User: The target is the phage gp6-like head-tail connector protein from Pseudomonadota.

Target sequence: MSLVSIEEARMHLRVDSSDDDPWFVTWIPAVESAVFTWLKDSWRAYEPSGDVDSAGNPIPAEDSNGDPIPSYAVKAAVLVELAQQYRYRDGSDAGAVPAHWGHGYVLGAGATSLLSGLRKSTVR

Starting minibinder sequence: DDDEEVRDLSDEDLEDLIDAYEFLIMLAENPEAVDESSRRFAEKSYPRLVDAYNRAVAERERRRAAAQ

Predicted starting complex, target first:
């Protein structure tokens, strides 16, 4: 399940070569995992189709390839977090941060501000 | 709502947020730049993207006015 492609991340950060692709291969899944953990319910990450499944969970809207469409808030949150991590990547061990990330707190305030409304489930 | 929290962001975080929204709006306005999947996302999300972007920009302008 990819919320942001490596191509989107490179375009956003204005990285014009593939030299840093190993960084993105590591960090995109790590950030997305932190976002999913923060949201708790994976369906909160996607645009709703308007339908629900038999358990009452919202069914995500799908693109032409049958893949779920990430919400704009979630894509922006991932991009904000990637920008912050990419900016400070060279100070030490960029590859080690995903292995040392904590839980829940990894996301910065920019990312969590975008996600806060999506976590609340007051309608059931 | 969830966009009210932009007021608590640092200047750096607010600029990063605005940059991310500008990128997503650029994708929404230029679907030829990316694949069909991104175009469909843009069509469903565009009004909400613009609203969120405008709120973030309004906060940046509020800060700039306060600094002058």
């Amino acid at each position: 399940m990819s919320l942001v492609s490596i191509e989107e991340a490179r375009m956003h950060l204005r990285v014009d070569s593939s030299d840093d692709d190993p960084w993105f291969v590591t960090w995109i899944p790590a950030v997305e995992s932190a976002v999913f953990t923060w949201l708790k319910d994976s369906w909160r990450a996607y645009e709703p189709s308007g339908d629900v499944d038999s358990a009452g969970n919202p069914i995500p809207a799908e693109d032409s390839n049958g893949d779920p469409i990430p919400s704009y808030a979630v894509k922006a949150a991932v991009l904000v977090e990637l920008a912050q991590q990419y900016r400070y990547r060279d100070g030490s061990d960029a590859g080690a941060v995903p292995a040392h990330w904590g839980h829940g707190y990894v996301l910065g305030a920019g990312a969590t501000s975008l996600l806060s409304g999506l976590r609340k489930s007051t309608v059931r | 709502d969830d966009d009210e929290e932009v007021r608590d962001l640092s200047d750096e975080d607010l600029e990063d947020l605005i940059d991310a929204y500008e990128f997503l709006i650029m994708l929404a306005e230029n679907p030829e730049a990316v694949d069909e999947s991104s175009r469909r996302f843009a069509e469903k999300s565009y009004p909400r993207l613009v609203d969120a972007y405008n709120r973030a920009v309004a906060e940046r302008e509020r800060r700039r006015a306060a600094a002058q």

Reply: All structures and binding effects discussed here are computed rather than measured.

User: Assuming the binder's L17Q variant is built, does it beat the starting design at binding the target?

Reply: Most likely, yes, according to the predictions. In the binder's first helix, L17 rests against the target's V80 and L114. Glutamine gives up V80 but keeps L114, and it hydrogen-bonds to the target's S113 and the backbone of G110. Reaching polar groups that leucine cannot bond with may explain the gain. L17Q is carried forward.

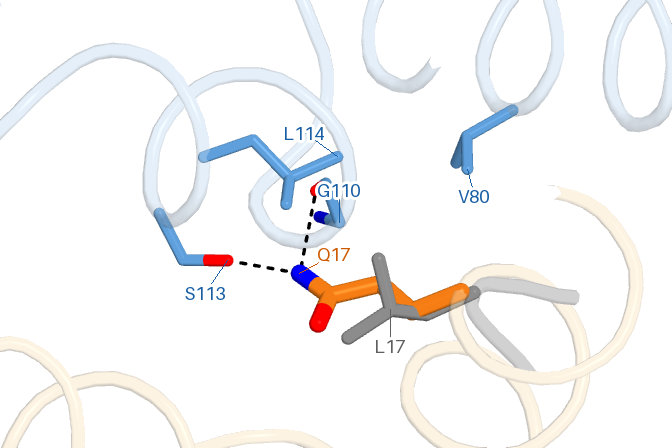
L17Q, with the old side chain in gray, the new one in orange, and target residues V80, G110, S113 and L114 in blue. In every panel, a dashed line is a polar contact in that particular model; some don't hold up in repeat predictions, and the text doesn't count them.

User: Would F23Y+F41R disrupt binding?

Reply: Yes, predicted binding is severely disrupted. Beforehand, F23 in the binder's first helix touches the target's E8, M11, H12 and L79, while F41 in the second lies against the target's I69, Y72 and K75. The variant cannot be placed reliably, so its contacts are unknown. A positive arginine near K75 may be unfavorable, but neither substitution can be blamed alone.

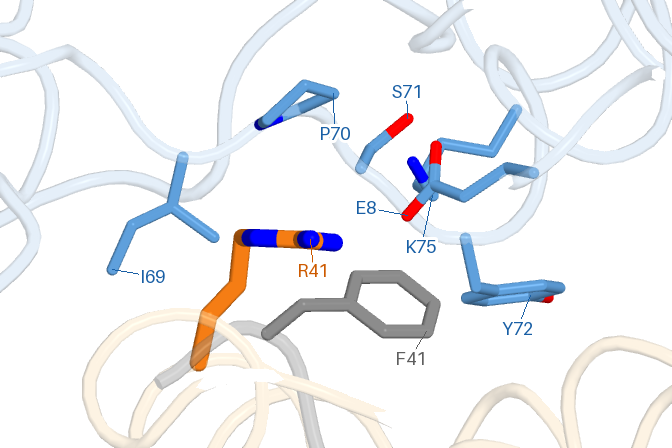
F41R laid onto the earlier design's pose, near target residues I69, Y72 and K75.

User: Does Q17A+A33E+R40D hurt binding?

Reply: No, it is predicted to help. The binder's A17 loses glutamine's hydrogen bonds but still touches the target's L114, and binder D13 now bonds to the target's G110 backbone. Binder loop position 33, previously without a steady partner, grazes the target's M11. In the second helix, R40 bonds to the target's E62 backbone and touches I69, whereas D40 bonds to the S64 backbone, despite lying against the similarly charged D63. No single substitution can take the credit, and all three are carried forward.

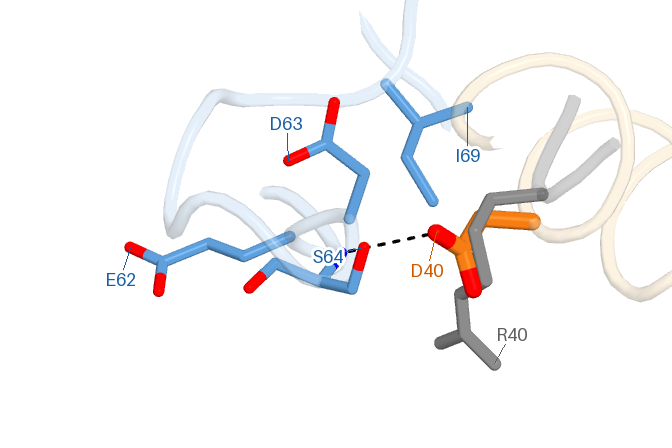
R40D beside target residues E62, D63, S64 and I69.

User: Should L49F be considered a downgrade from the best design so far?

Reply: Yes, a predicted downgrade. Leucine and phenylalanine at this second-helix position both meet the target's Y72. Some contacts appear elsewhere, but the binder's S45 loses its hydrogen bond to the target's E47. The larger ring may shift the fit around Y72, and leucine stays.

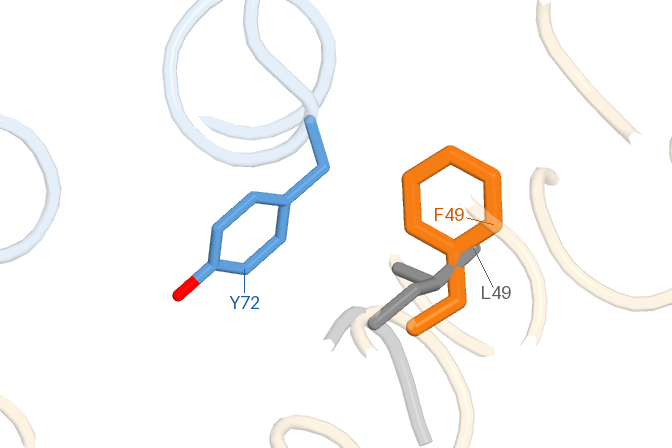
L49F beside the target's Y72.

User: What is the expected affinity change for F23S?

Reply: None to speak of is predicted. Serine trades the ring's contacts with the target's E8, M11 and L79 for a hydrogen bond to H12. The binder's D16 also gains a bond to the target's Q84, while binder V34 leaves M11. The polar gains may offset the lost packing. The substitution is not kept.

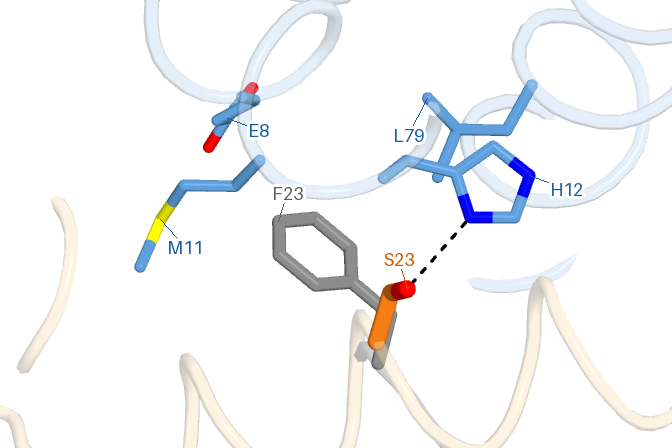
F23S with target residues E8, M11, H12 and L79.

User: If D1S+F23I is built, does it outdo the best design so far?

Reply: Most likely, yes: predicted binding improves. Binder position 1 has no steady target contact in either form. I23 keeps only the target's M11 among phenylalanine's partners, but the binder's L27 now also meets M11, and its E12 settles against the target's R87. A compact hydrophobic side chain may let the first helix sit better, though F23I is not tested alone. Both substitutions are carried forward.

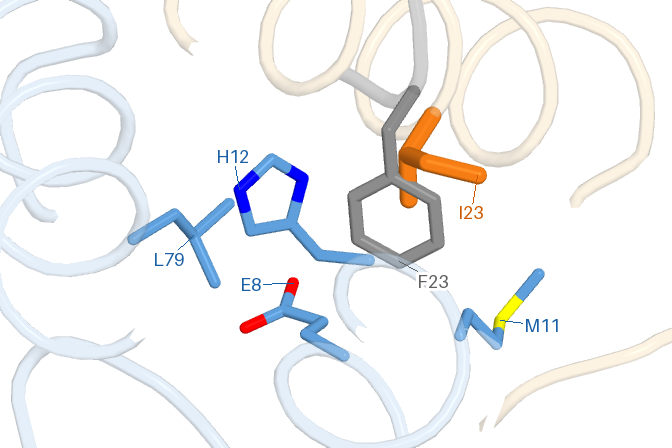
F23I with target residues E8, M11, H12 and L79.

User: Would A20D disrupt binding to the target?

Reply: Yes, the modelled disruption is severe. A20, in the binder's first helix, nestles against the target's A76 and L79, and with aspartate no dependable binding arrangement emerges. This hydrophobic spot probably cannot accept a larger, charged group, which would have to shed water with little compensation. Alanine stays.

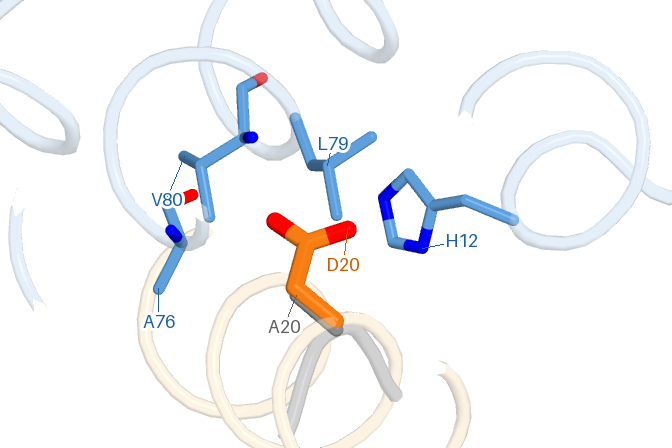
A20D laid onto the earlier design's pose, near target residues H12, A76, L79 and V80.

User: Does D13L+S45H hurt binding?

Reply: No, predicted binding is essentially unchanged. In the first helix, L13 touches the target's Q84 and G110 but cannot make aspartate's hydrogen bonds to them. In the second, H45 replaces serine's bond to the target's E47 with one to the P70 backbone, while touching E47, S71 and Y72. Gains and losses may cancel, and neither substitution is kept.

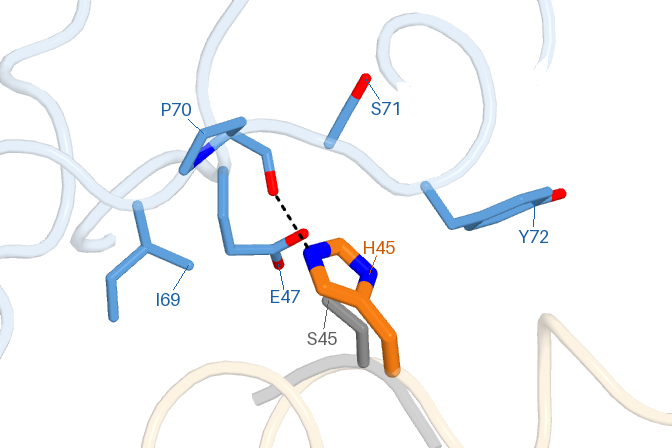
S45H among target residues E47, P70, S71 and Y72.

User: Is D8S+D16Y a downgrade from the best design so far?

Reply: Yes, a large one in the predictions. The binder's loop residue D8 only brushes the target's S113, but D16 in the first helix touches the target's V80 and forms a salt bridge with R87. The variant's position on the target is uncertain. Replacing that charge pair with a bulky ring is a plausible cause, although D8S may contribute.

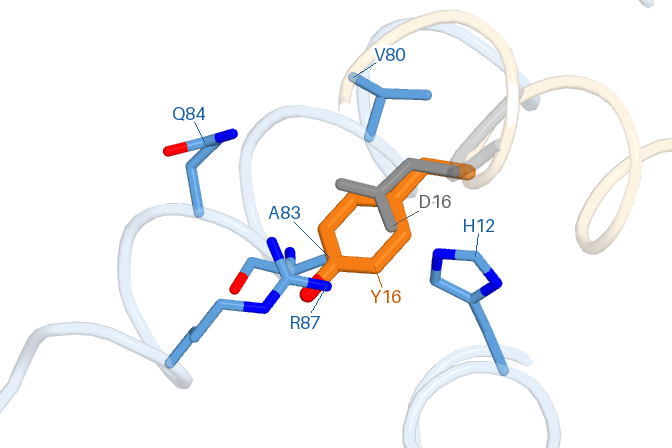
D16Y laid onto the earlier design's pose, near target residues V80, A83, Q84 and R87.

User: What affinity change is expected for D40H+F41Y+S45H?

Reply: A decrease is expected. All three lie in the binder's second helix. D40 hydrogen-bonds to the target's S64, whereas H40 finds no steady partner. Y41 keeps the target's I69 but exchanges Y72 and K75 for E47, and H45 keeps the bond to E47 but also leaves Y72. The reduced hold on S64 and Y72 may account for the decline.

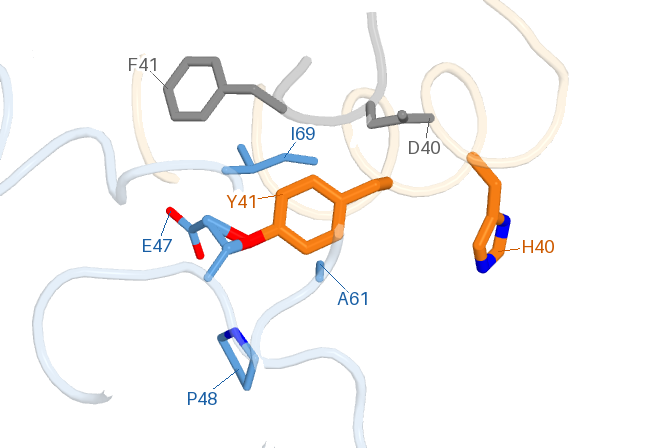
F41Y and D40H, with the old binder laid onto the new pose, near target residues E47, P48, A61 and I69.

User: Assuming E5H+D16Y+A17D is built, does it beat the best design so far?

Reply: Probably not; it is predicted to fall far short. Beforehand, the binder's loop residue E5 skims the target's S113, L114 and S116, its D16 pairs with target R87, and its A17 touches target L114. No trustworthy complex emerges for the variant. Both variants containing D16Y fare very poorly, but a charge beside the hydrophobic L114 could also be costly.

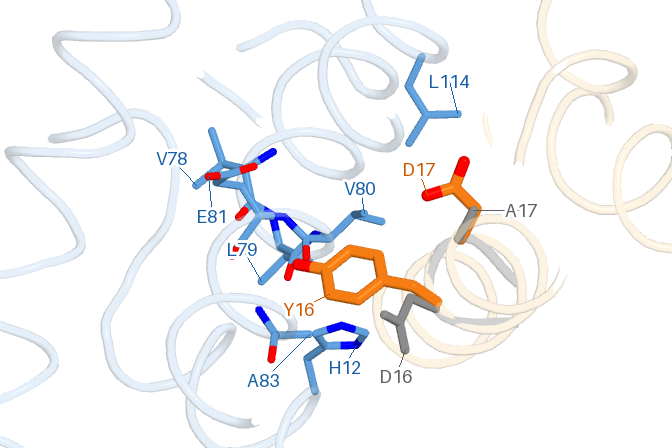
D16Y and A17D laid onto the earlier design's pose, near target residues V80, A83 and L114.

User: Would E5H+L9I+K44N disrupt binding?

Reply: Yes, computed binding weakens. In the binder's opening loop, H5 gains a hydrogen bond to the target's S116, but I9 only grazes the target's G110 and S113, where leucine sits snugly. In the second helix, K44 contacts the target's E47 and A61, while N44 meets I69 instead. Looser loop packing or the loss of a positive charge near E47 may outweigh the new bond.

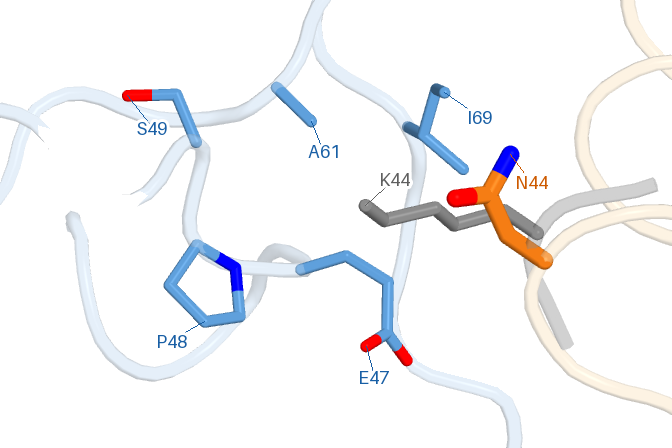
K44N with target residues E47, A61 and I69.

User: Does A17V+Y21F hurt binding?

Reply: Yes, it is predicted to hurt. In the first helix, V17 touches the target's L114 as alanine does, and F21 adds the target's Y72 and L114 to tyrosine's contact with A76. However, the binder's L9 leaves the target's G110, and binder D13 loses its bond to that residue's backbone. The new packing may displace these neighbors, though which substitution is responsible is unclear.

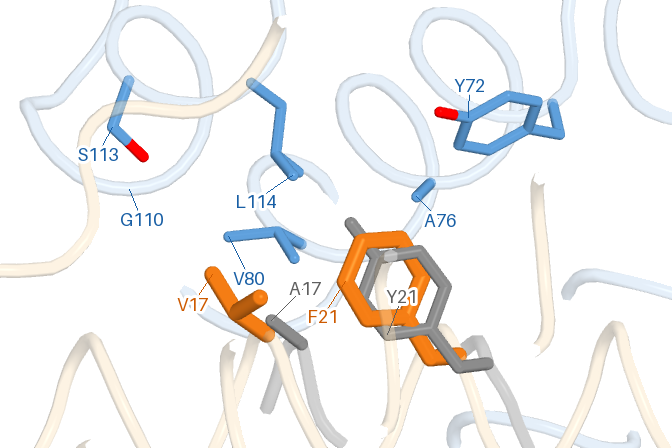
Y21F and A17V with target residues Y72, A76, G110 and L114.

User: Should E5F+D40R+F41W count as a downgrade?

Reply: Yes, it is modelled as a downgrade. The binder's F5 sits more firmly than glutamate on the target's S113 and L114, but R40 swaps the bonds to target S64 for contact with I69. W41 bonds to the target's P70 backbone and leaves Y72, while binder S45 loses both target E47 and Y72. These second-helix losses seem to exceed any benefit in the loop.

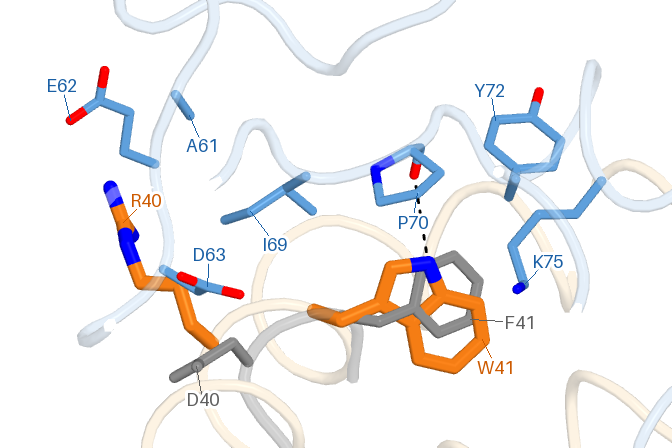
F41W and D40R with target residues D63, I69, P70, Y72 and K75.

User: How is affinity expected to change with E5W+E36N+F41M?

Reply: It is expected to fall. The binder's W5 rests on the target's S113 and L114, and second-helix position 36 stays only lightly in touch around target S64. M41 retains the target's Y72 and K75 but loses I69, while binder D40 picks up I69 and loses its S64 backbone bond. Flexible methionine may fill this site less well than phenylalanine, though its effect is not isolated.

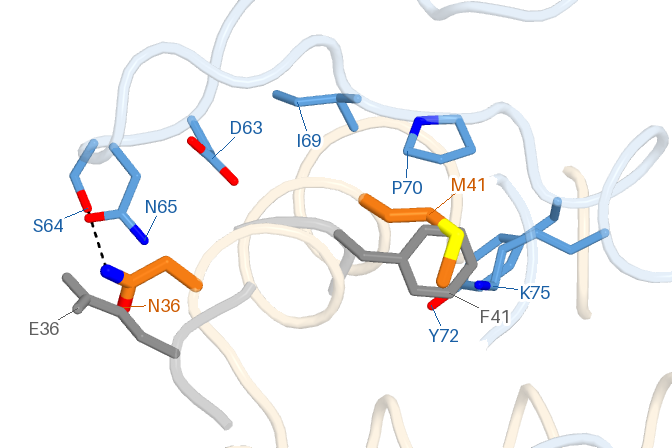
F41M and E36N with target residues S64, I69, Y72 and K75.

User: If R48F is built, does it bind better than the best design so far?

Reply: Probably not; its predicted binding is far worse. R48, in the binder's second helix, forms a salt bridge with the target's E47 and lies against Y72. With F48 the binder adopts a different pose, and the ring meets the target's A73. Arginine's combination of charge and reach probably helps orient the helix, and it stays.

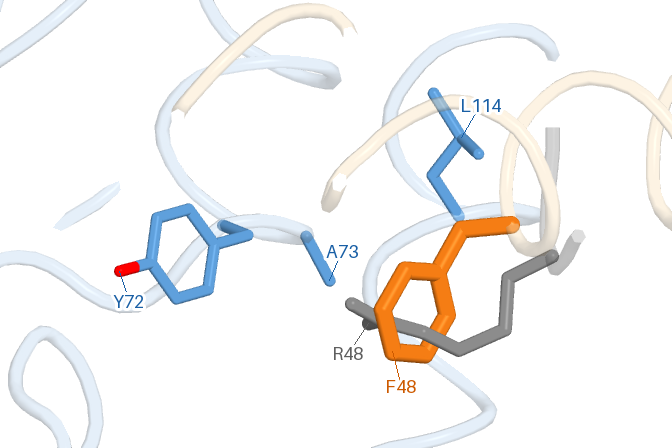
R48F, with the old binder laid onto the new pose, near target residues Y72, A73 and L114.

User: Would A20Q+E36K+D40Y disrupt binding?

Reply: Yes, severely, in the predictions. Beforehand, the binder's A20 fits against the target's A76 and L79, its E36 brushes target S64, and its D40 hydrogen-bonds to S64. The variant has no reliable placement from which to read new contacts. Crowding at position 20 would agree with A20D, but the other substitutions may also matter.

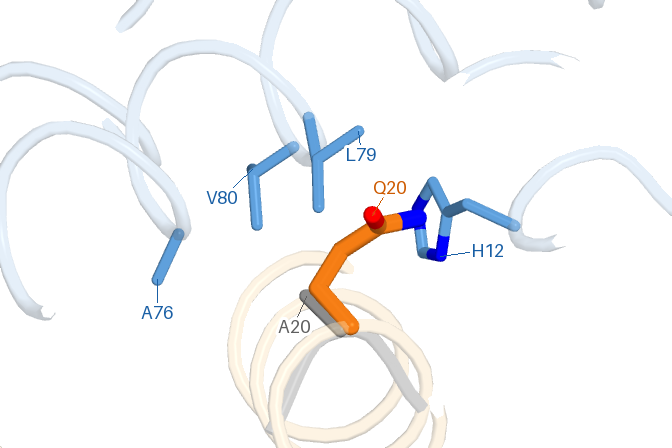
A20Q laid onto the earlier design's pose, near target residues H12, A76, L79 and V80.

User: Which design is best overall, and what does this target want from a binder?

Reply: The best carries D1S+L17A+F23I+A33E+R40D relative to the start. It is predicted to bind far better than the starting design, with a confidently modelled interface.

Its sequence is: SDDEEVRDLSDEDLEDAIDAYEILIMLAENPEEVDESSRDFAEKSYPRLVDAYNRAVAERERRRAAAQ

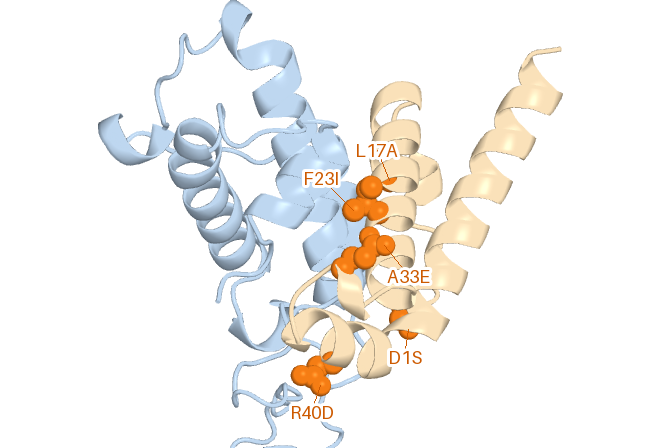
The whole final complex, with the target in pale blue, the binder in pale orange, and side chains that differ from the start as orange spheres.

On the binder's first helix, the predictions favor acidic E12 and D16 facing the target's R87, followed by a mostly compact hydrophobic surface. Binder A17 meets target L114, binder A20 and L24 cover target A76 and L79, and binder I23, M26 and L27 gather around target M11. Position 20 appears to need a small side chain, whereas position 23 does not require a ring. In the preceding loop, L9 lies against the target's G110 and S113.

On the second helix, they favor F41, S45, R48, L49 and A52 around the target's Y72, with S45 and R48 also bonding to target E47, and D40 bonding to target S64.

The clearest things to avoid are aspartate at binder position 20 and phenylalanine at 48 or 49. Replacing the binder's D16 or F41 also looks unfavorable, though that evidence comes only from combined substitutions. Overall, the predictions favor preserving charge pairs and a close fit over adding bulk.